Fitting a nanobody to the helices of an Arthrobacter Hpt domain

The site on this Hpt domain-containing protein from Arthrobacter poses a mixed chemical problem. Its helices present aromatic and aliphatic side chains, which favor burial, alongside charged ones, which need water or a partner. A nanobody must accommodate both with its three binding loops, CDR1, CDR2 and CDR3.

Target sequence: MAANKRPPLVTWSVLRRLEDEFDDPAPARSFVRDFIAYWDDRYLRLVHTVEGGDAAASLDALLSVRITATMIGATRLARLTADLESTLKRGDLGAVAEGLPEMKDCAAATIRELTRKYVNTER

Starting nanobody: QVQLVESGGGLVQAGGSLRLSCAASGIIVRLHDMAWYRQDPGKQRALVARIYPLGLIKYDDSVKGRFTISRDNAKNTVHLQMNSLKPEDTAVYYCNARDVLTGEDYWGQGTQVTVSS

Structure prediction before any mutation:
Amino acid sequence: MAANKRPPLVTWSVLRRLEDEFDDPAPARSFVRDFIAYWDDRYLRLVHTVEGGDAAASLDALLSVRITATMIGATRLARLTADLESTLKRGDLGAVAEGLPEMKDCAAATIRELTRKYVNTER
Amino acid sequence: QVQLVESGGGLVQAGGSLRLSCAASGIIVRLHDMAWYRQDPGKQRALVARIYPLGLIKYDDSVKGRFTISRDNAKNTVHLQMNSLKPEDTAVYYCNARDVLTGEDYWGQGTQVTVSS
């Protein structure tokens, strides 16, 4: 059986490195909470730009998701988003639209893992 | 109470250089999209350069090879090194910070750059 190359939902070493950039973990933890809190709105805006045929706005929104997912170690979401960016750069907005449900499901799974294993562990 | 304070503008002869600085408070530049915009009289602000949290950089085509945006995370500042200045570079330059999750924009008050022939 071939080795599975799919990235994990969260690469925890990345998030620890983000925390380590600050003297205190609060900025990184706040950023993750905000990522979770604003995800639905960001996803809906992406869908709107894709369905509206606005390739430039769609690419900007995809870039934003890839950057922020990468910052917090959401490696699977970042990979999926990069693939959608490549598809959009080839001009295939329809294929981007078809990929959005998988991106949504990946983000939901990522958010559940971050909530359970990172946000709720402060207690 | 986000505050962005630009400095380093002024009058310079064509071919000269200026270094703009943007000191930020109330936000962490490492966690924001940071940018320089310019505004000509009677026109909308236009992007000059942007640096993303992961270090990706975008430039307007007219400044590529002449301007360099950089970020100093320890000092919470962003810079624009402007080389080989031309009279067409004359404008008010604004520092911008954008929250990468909410899209909220913050603006400095601007610094005048004037390039004489």

Nothing here has been tested at the bench; all structures and effects on binding are computed. Numbering runs sequentially along each chain, not by an antibody scheme. Each variant is compared with the parent, meaning the best design so far, and mutations are always in the binder.

At the start, the binder's CDR1 lies against target Glu21, Phe22 and Pro27. CDR2 covers a stretch from target Leu63 to Met71, and CDR3 reaches target Phe31, Asp34, Phe35, Tyr38, Arg42, Ser64 and Thr68.

1. Only predicted gains in binding are kept. Does Tyr52Ile qualify? Result: It doesn't; predicted binding goes down. In the parent, this CDR2 tyrosine rests against target Leu63 and Ile67. The nanobody now sits differently, with the isoleucine touching target Met71 instead. A short, branched side chain may be a poor substitute for a broad ring here.

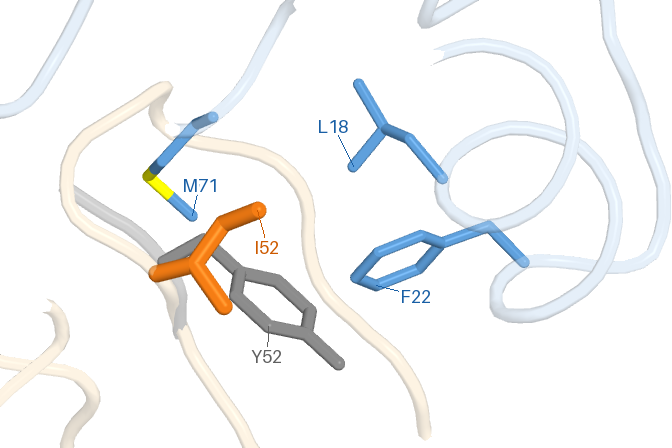
Tyr52Ile near target Leu18, Phe22 and Met71, with the parent laid onto the new pose; the old side chain is gray, the new one orange and the target blue. Throughout, dashed lines are the polar contacts of just the one model drawn; the description keeps to bonds found in a majority of the models.

2. What happens to binding with Leu31Glu and Pro53Val? Result: It is predicted to get much weaker. The parent's Leu31, in CDR1, touches target Phe22, while its Pro53, in CDR2, meets target Ile67 and Met71. The variant has no reliable placement on the target. A charge beside an aromatic ring could be costly, as could losing proline's rigidity, but the two effects cannot be separated.

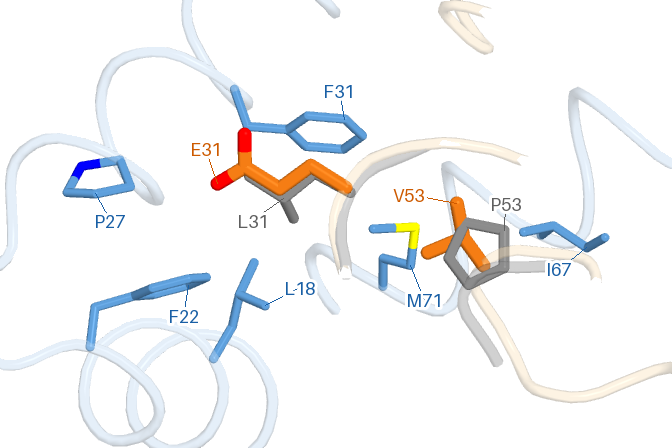
Leu31Glu and Pro53Val laid onto the parent's pose, near target Phe22, Ile67 and Met71.

3. Does Tyr52Trp make the nanobody a weaker binder? Result: No, predicted binding is about the same. The pose changes, however, and the tryptophan trades target Leu63 and Ile67 for Glu21, Phe22 and Met71. A large ring seems able to find compensating contacts where isoleucine falls short. With no gain, the parent keeps Tyr52.

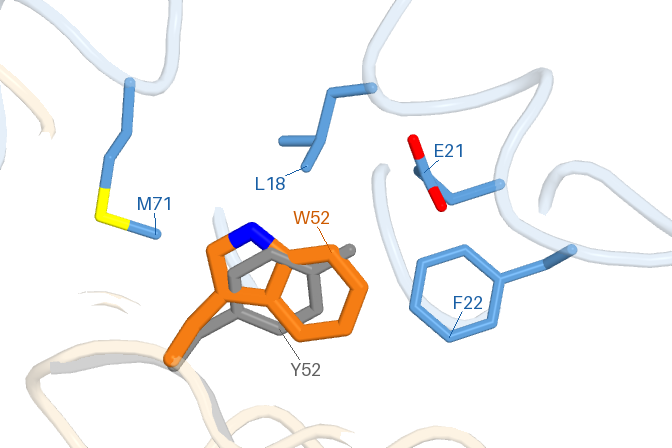
Tyr52Trp near target Glu21, Phe22 and Met71, with the parent laid onto the new pose.

4. Should Leu31Glu with Leu101Thr be considered a downgrade from the parent? Result: Yes, a large predicted downgrade. Binder Leu31 covers target Phe22, and Leu101 in CDR3 nestles among target Phe31, Asp34, Phe35, Arg42 and Thr68. With both leucines replaced, the binding position becomes uncertain. Each mutation puts a more polar group at a hydrophobic contact, so either or both could be responsible.

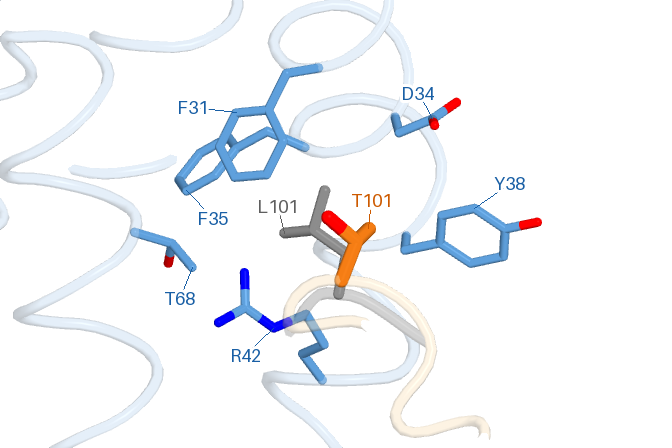
Leu101Thr laid onto the parent's pose, among target Phe31, Asp34, Phe35, Tyr38, Arg42 and Thr68.

5. True or false: Leu31Arg makes the nanobody a weaker binder. Result: True, it is predicted to become far weaker. The leucine's contact with target Phe22 gives way to a complex that cannot be modelled with confidence. This single mutation suggests that the position suits a nonpolar side chain, a reading that also fits both Leu31Glu variants.

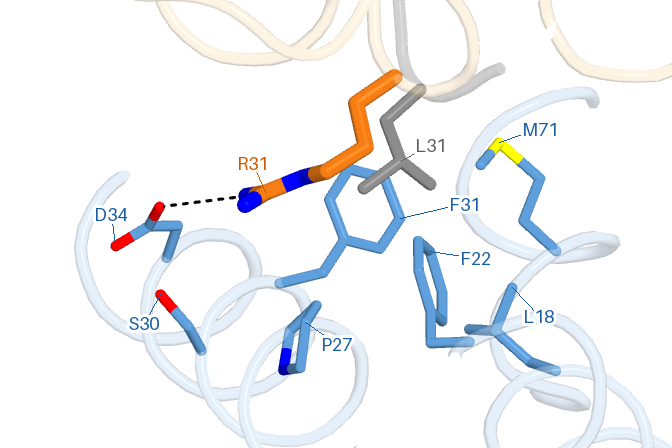
Leu31Arg with target Leu18, Phe22, Pro27, Phe31 and Met71.

6. Do Arg30Gly and Pro53Val reduce affinity for the target? Result: Yes, predicted affinity falls sharply. Glycine cannot make the salt bridge that Arg30 in CDR1 forms with target Glu21, and valine replaces the proline lying against target Ile67 and Met71. No dependable pose emerges. Both loops may become floppier, and neither mutation can be blamed alone.

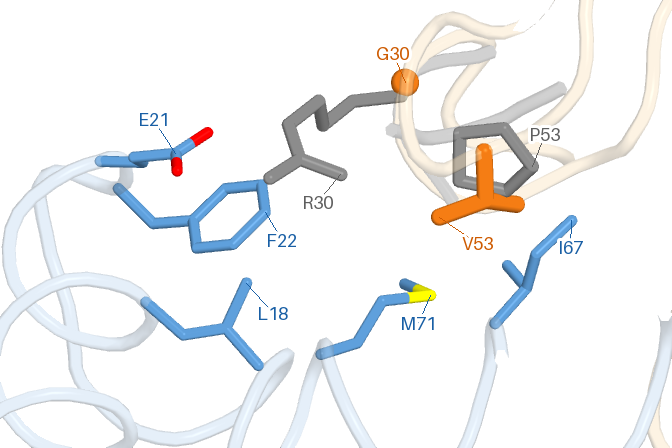
Arg30Gly and Pro53Val laid onto the parent's pose, near target Glu21, Ile67 and Met71.

7. Does Pro53Lys qualify as an improvement? Result: It doesn't; predicted binding drops steeply. Proline offers a compact, nonpolar ring to target Ile67 and Met71, whereas the lysine variant finds no convincing fit. Lysine is long, flexible and charged, so it could disturb both the packing and the shape of CDR2.

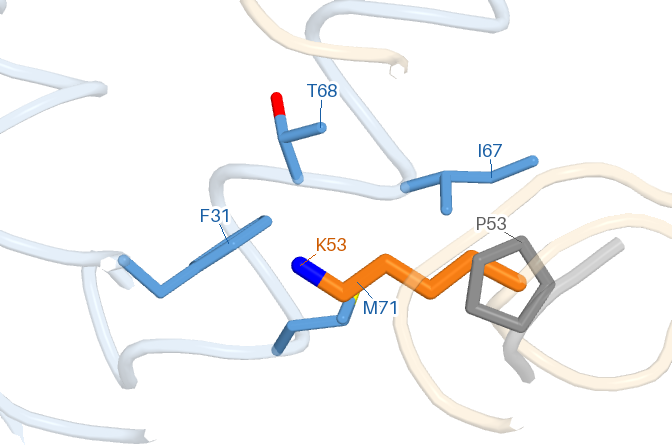
Pro53Lys laid onto the parent's pose, near target Phe31, Ile67, Thr68 and Met71.

8. What happens to binding with Leu31Phe and Thr102Ser? Result: It is predicted to improve. Where leucine touches only target Phe22, the phenylalanine also reaches Pro27, Met71 and the target's own Phe31. Binder Arg30 adds packing against target Glu21 and Phe22, and Ser102 in CDR3 keeps the threonine's contact with target Tyr38. Better filling of a hydrophobic pocket is a plausible cause, though neither mutation is tried alone. Both carry forward into the new parent.

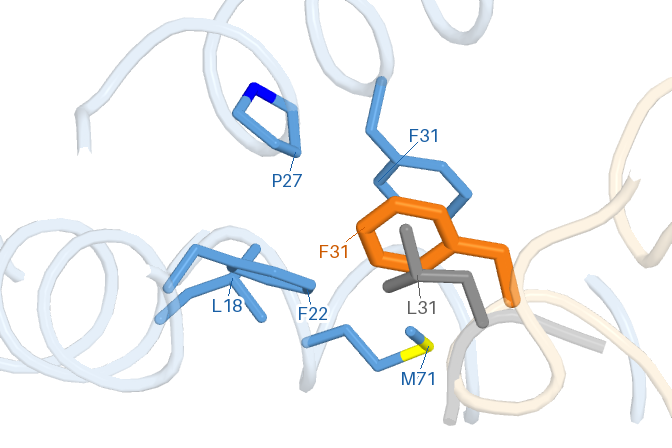
Leu31Phe among target Leu18, Phe22, Pro27, Phe31 and Met71.

9. Do Phe31Ile and Tyr52Ala make the nanobody a weaker binder? Result: Yes, much weaker in the prediction. One ring is removed from the pocket of target Phe22, Pro27, Phe31 and Met71, and another from target Leu63 and Ile67. The variant cannot be placed reliably. The smaller side chains probably leave hydrophobic surface uncovered, though each one's share of the loss is unknown.

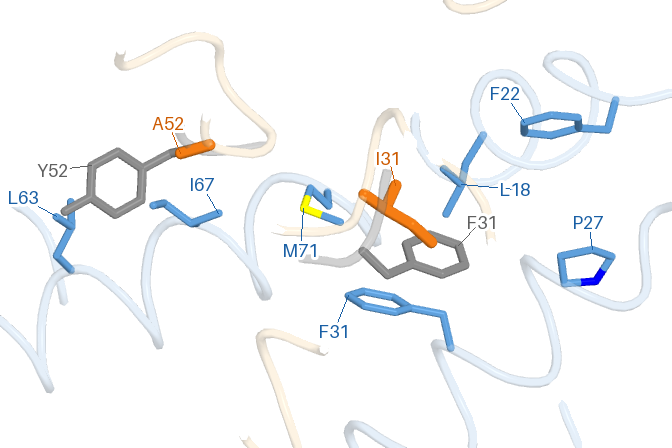
Phe31Ile and Tyr52Ala with target Phe22, Pro27, Phe31, Leu63, Ile67 and Met71.

10. Should Ile28Phe be considered a downgrade? Result: No, it is a predicted upgrade. In the current parent, this CDR1 isoleucine touches only target Phe22. Phenylalanine spans both Phe22 and Pro27, and binder Arg30 picks up a contact with target Leu18. Aromatic rings pack well against one another and against proline, which may explain the gain. This variant becomes the parent.

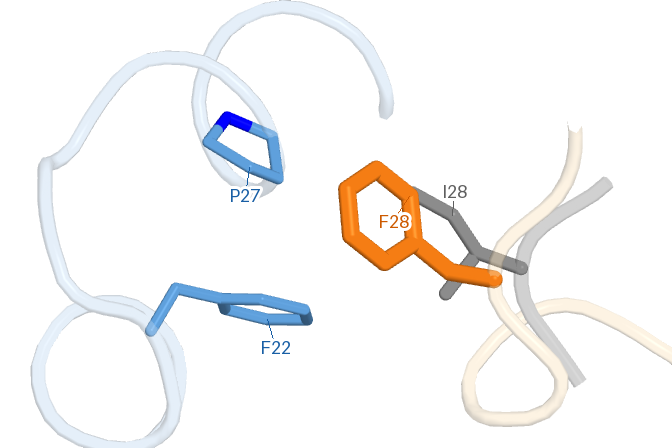
Ile28Phe beside target Phe22 and Pro27.

11. True or false: Phe28Val with Pro53Met weakens binding. Result: True, and the predicted loss is large. Valine keeps target Phe22 but loses Pro27, while methionine keeps target Met71 and exchanges Ile67 for Phe31. Binder Phe31 gains target Ala28, but binder Arg30, Tyr52 and Leu54 lose target Leu18, Ile67 and Thr70, respectively. The pair appears to loosen both loops, with neither mutation isolated.

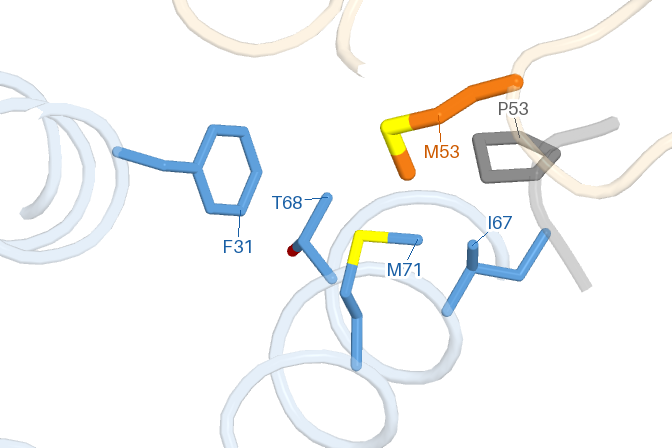
Pro53Met with target Phe31, Ile67, Thr68 and Met71.

12. Do Arg30Glu and Ser102Asn reduce affinity? Result: Yes, computed affinity decreases greatly. Binder Arg30 lies along target Leu18, Glu21 and Phe22 and pairs its charge with Glu21, while Ser102 touches target Tyr38. The variant yields no trustworthy pose. Turning a salt bridge into a meeting of two negative charges is a likely cause, but the bulkier asparagine may contribute.

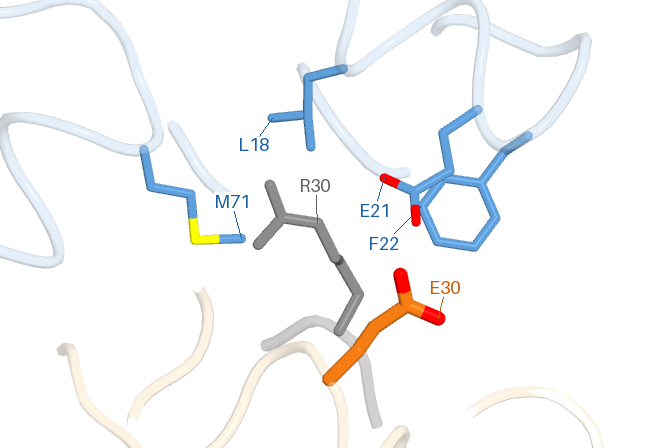
Arg30Glu near target Leu18, Glu21, Phe22 and Met71.

13. Does Pro53Phe qualify as an improvement? Result: It doesn't; predicted binding goes far down. The proline's fit against target Ile67 and Met71 is replaced by an uncertain binding position. Phenylalanine is nonpolar, so charge cannot be the whole story at position 53. Every replacement so far is consistent with a need for proline's compactness or its constraint on the backbone.

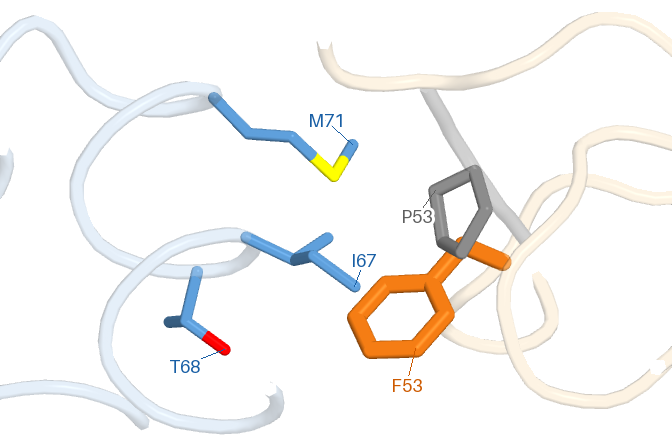
Pro53Phe with target Ile67, Thr68 and Met71.

14. What happens to binding with Phe31Tyr? Result: It is predicted to get much weaker. In this parent, binder Phe31 is surrounded by target Leu18, Phe22, Pro27, Phe31 and Met71. Adding just a hydroxyl leaves the complex without a clear pose. The pocket probably lacks either the room or a hydrogen-bond partner for that group, in keeping with the poor showing of charged residues here.

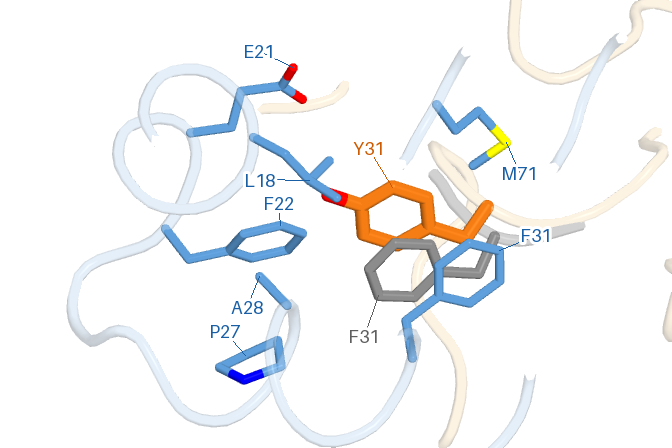
Phe31Tyr laid onto the parent's pose, among target Leu18, Phe22, Pro27, Phe31 and Met71.

15. Does Ser102Asp make the nanobody a weaker binder? Result: Yes, a far weaker one is predicted. Serine touches only target Tyr38, yet the aspartate variant has no reliable placement. That lone contact does not explain so large a loss. A negative charge may be hard to accommodate here, where the small, neutral serine and threonine both fit.

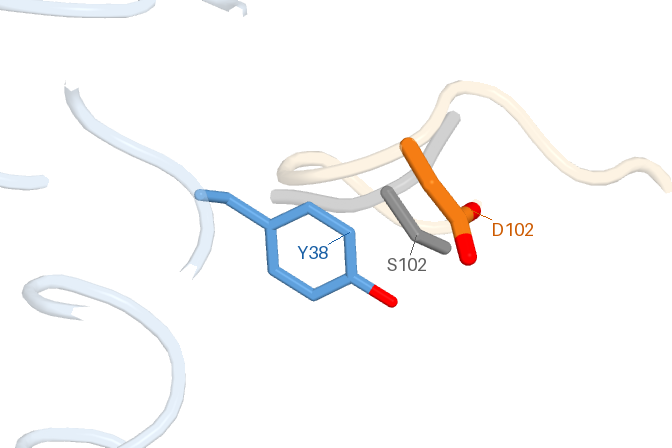
Ser102Asp laid onto the parent's pose, beside target Tyr38.

16. Should Arg30Lys with Pro53Arg be considered a downgrade? Result: Yes, a major predicted downgrade. Lysine preserves the positive charge that pairs with target Glu21, but arginine brings a long, charged side chain to target Ile67 and Met71. The variant's pose is unresolved. Since replacing Pro53 alone is already damaging, this says little about whether lysine could serve at position 30.

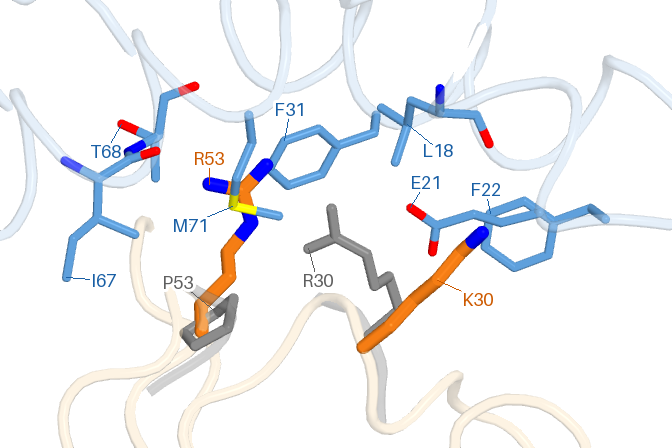
Arg30Lys and Pro53Arg laid onto the parent's pose, near target Glu21, Phe22, Ile67 and Met71.

17. True or false: Leu101Phe makes the nanobody a weaker binder. Result: False, it is predicted to become stronger. Phenylalanine retains the leucine's contacts with target Phe31, Asp34, Phe35, Arg42 and Thr68 and adds Tyr38. Binder Val100 regains a backbone hydrogen bond to target Ser64, present in the starting design, while Arg30 loses target Leu18. The larger ring seems to fill this aromatic-lined pocket better, and the mutation is kept.

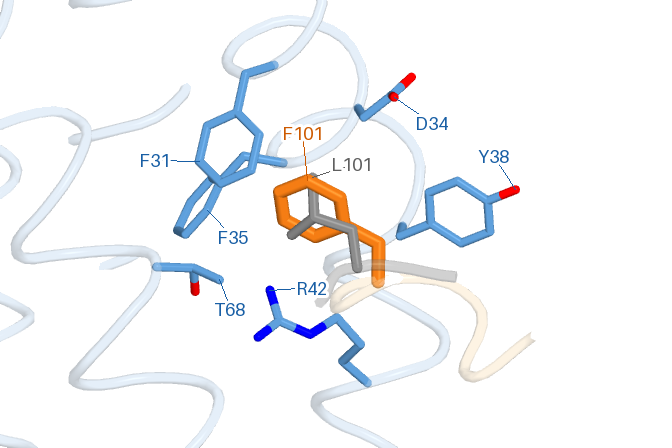
Leu101Phe among target Phe31, Asp34, Phe35, Tyr38, Arg42 and Thr68.

The best design overall is variant 17, which carries Ile28Phe, Leu31Phe, Leu101Phe and Thr102Ser. It is predicted to bind far better than the starting nanobody, and its interface is modelled with confidence.

Final nanobody: QVQLVESGGGLVQAGGSLRLSCAASGIFVRFHDMAWYRQDPGKQRALVARIYPLGLIKYDDSVKGRFTISRDNAKNTVHLQMNSLKPEDTAVYYCNARDVFSGEDYWGQGTQVTVSS

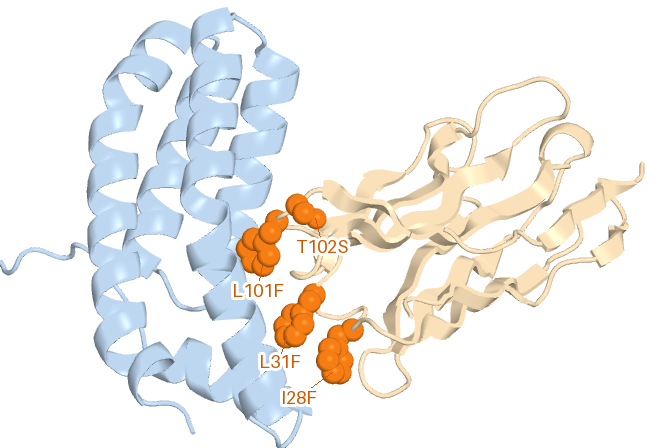
The whole final complex, with the target pale blue, the binder pale orange and side chains that differ from the start as orange spheres.

For this target, the predictions favor phenylalanine at three binder positions. Position 28 covers target Phe22 and Pro27, position 31 fills the pocket between target Leu18, Phe22, Pro27, Phe31 and Met71, and position 101 sits among target Phe31, Phe35 and Tyr38. The gain with Leu31Phe is seen only together with Thr102Ser.

Around these rings, the predictions favor keeping Pro53 against target Ile67 and Met71, a large aromatic at 52 (tyrosine preserves the pose), and a small, neutral residue at 102. Arg30 supplies a salt bridge to target Glu21, although it is never changed alone. Binder Leu54, Leu56 and Val100 complete the nonpolar surface, with no alternatives tried.

The predictions argue against a charge or a tyrosine hydroxyl at 31, isoleucine at 52, aspartate at 102 and every tested replacement of Pro53. Extra hydrophobic bulk appears to help only where the target has room for it and the loop can keep its shape.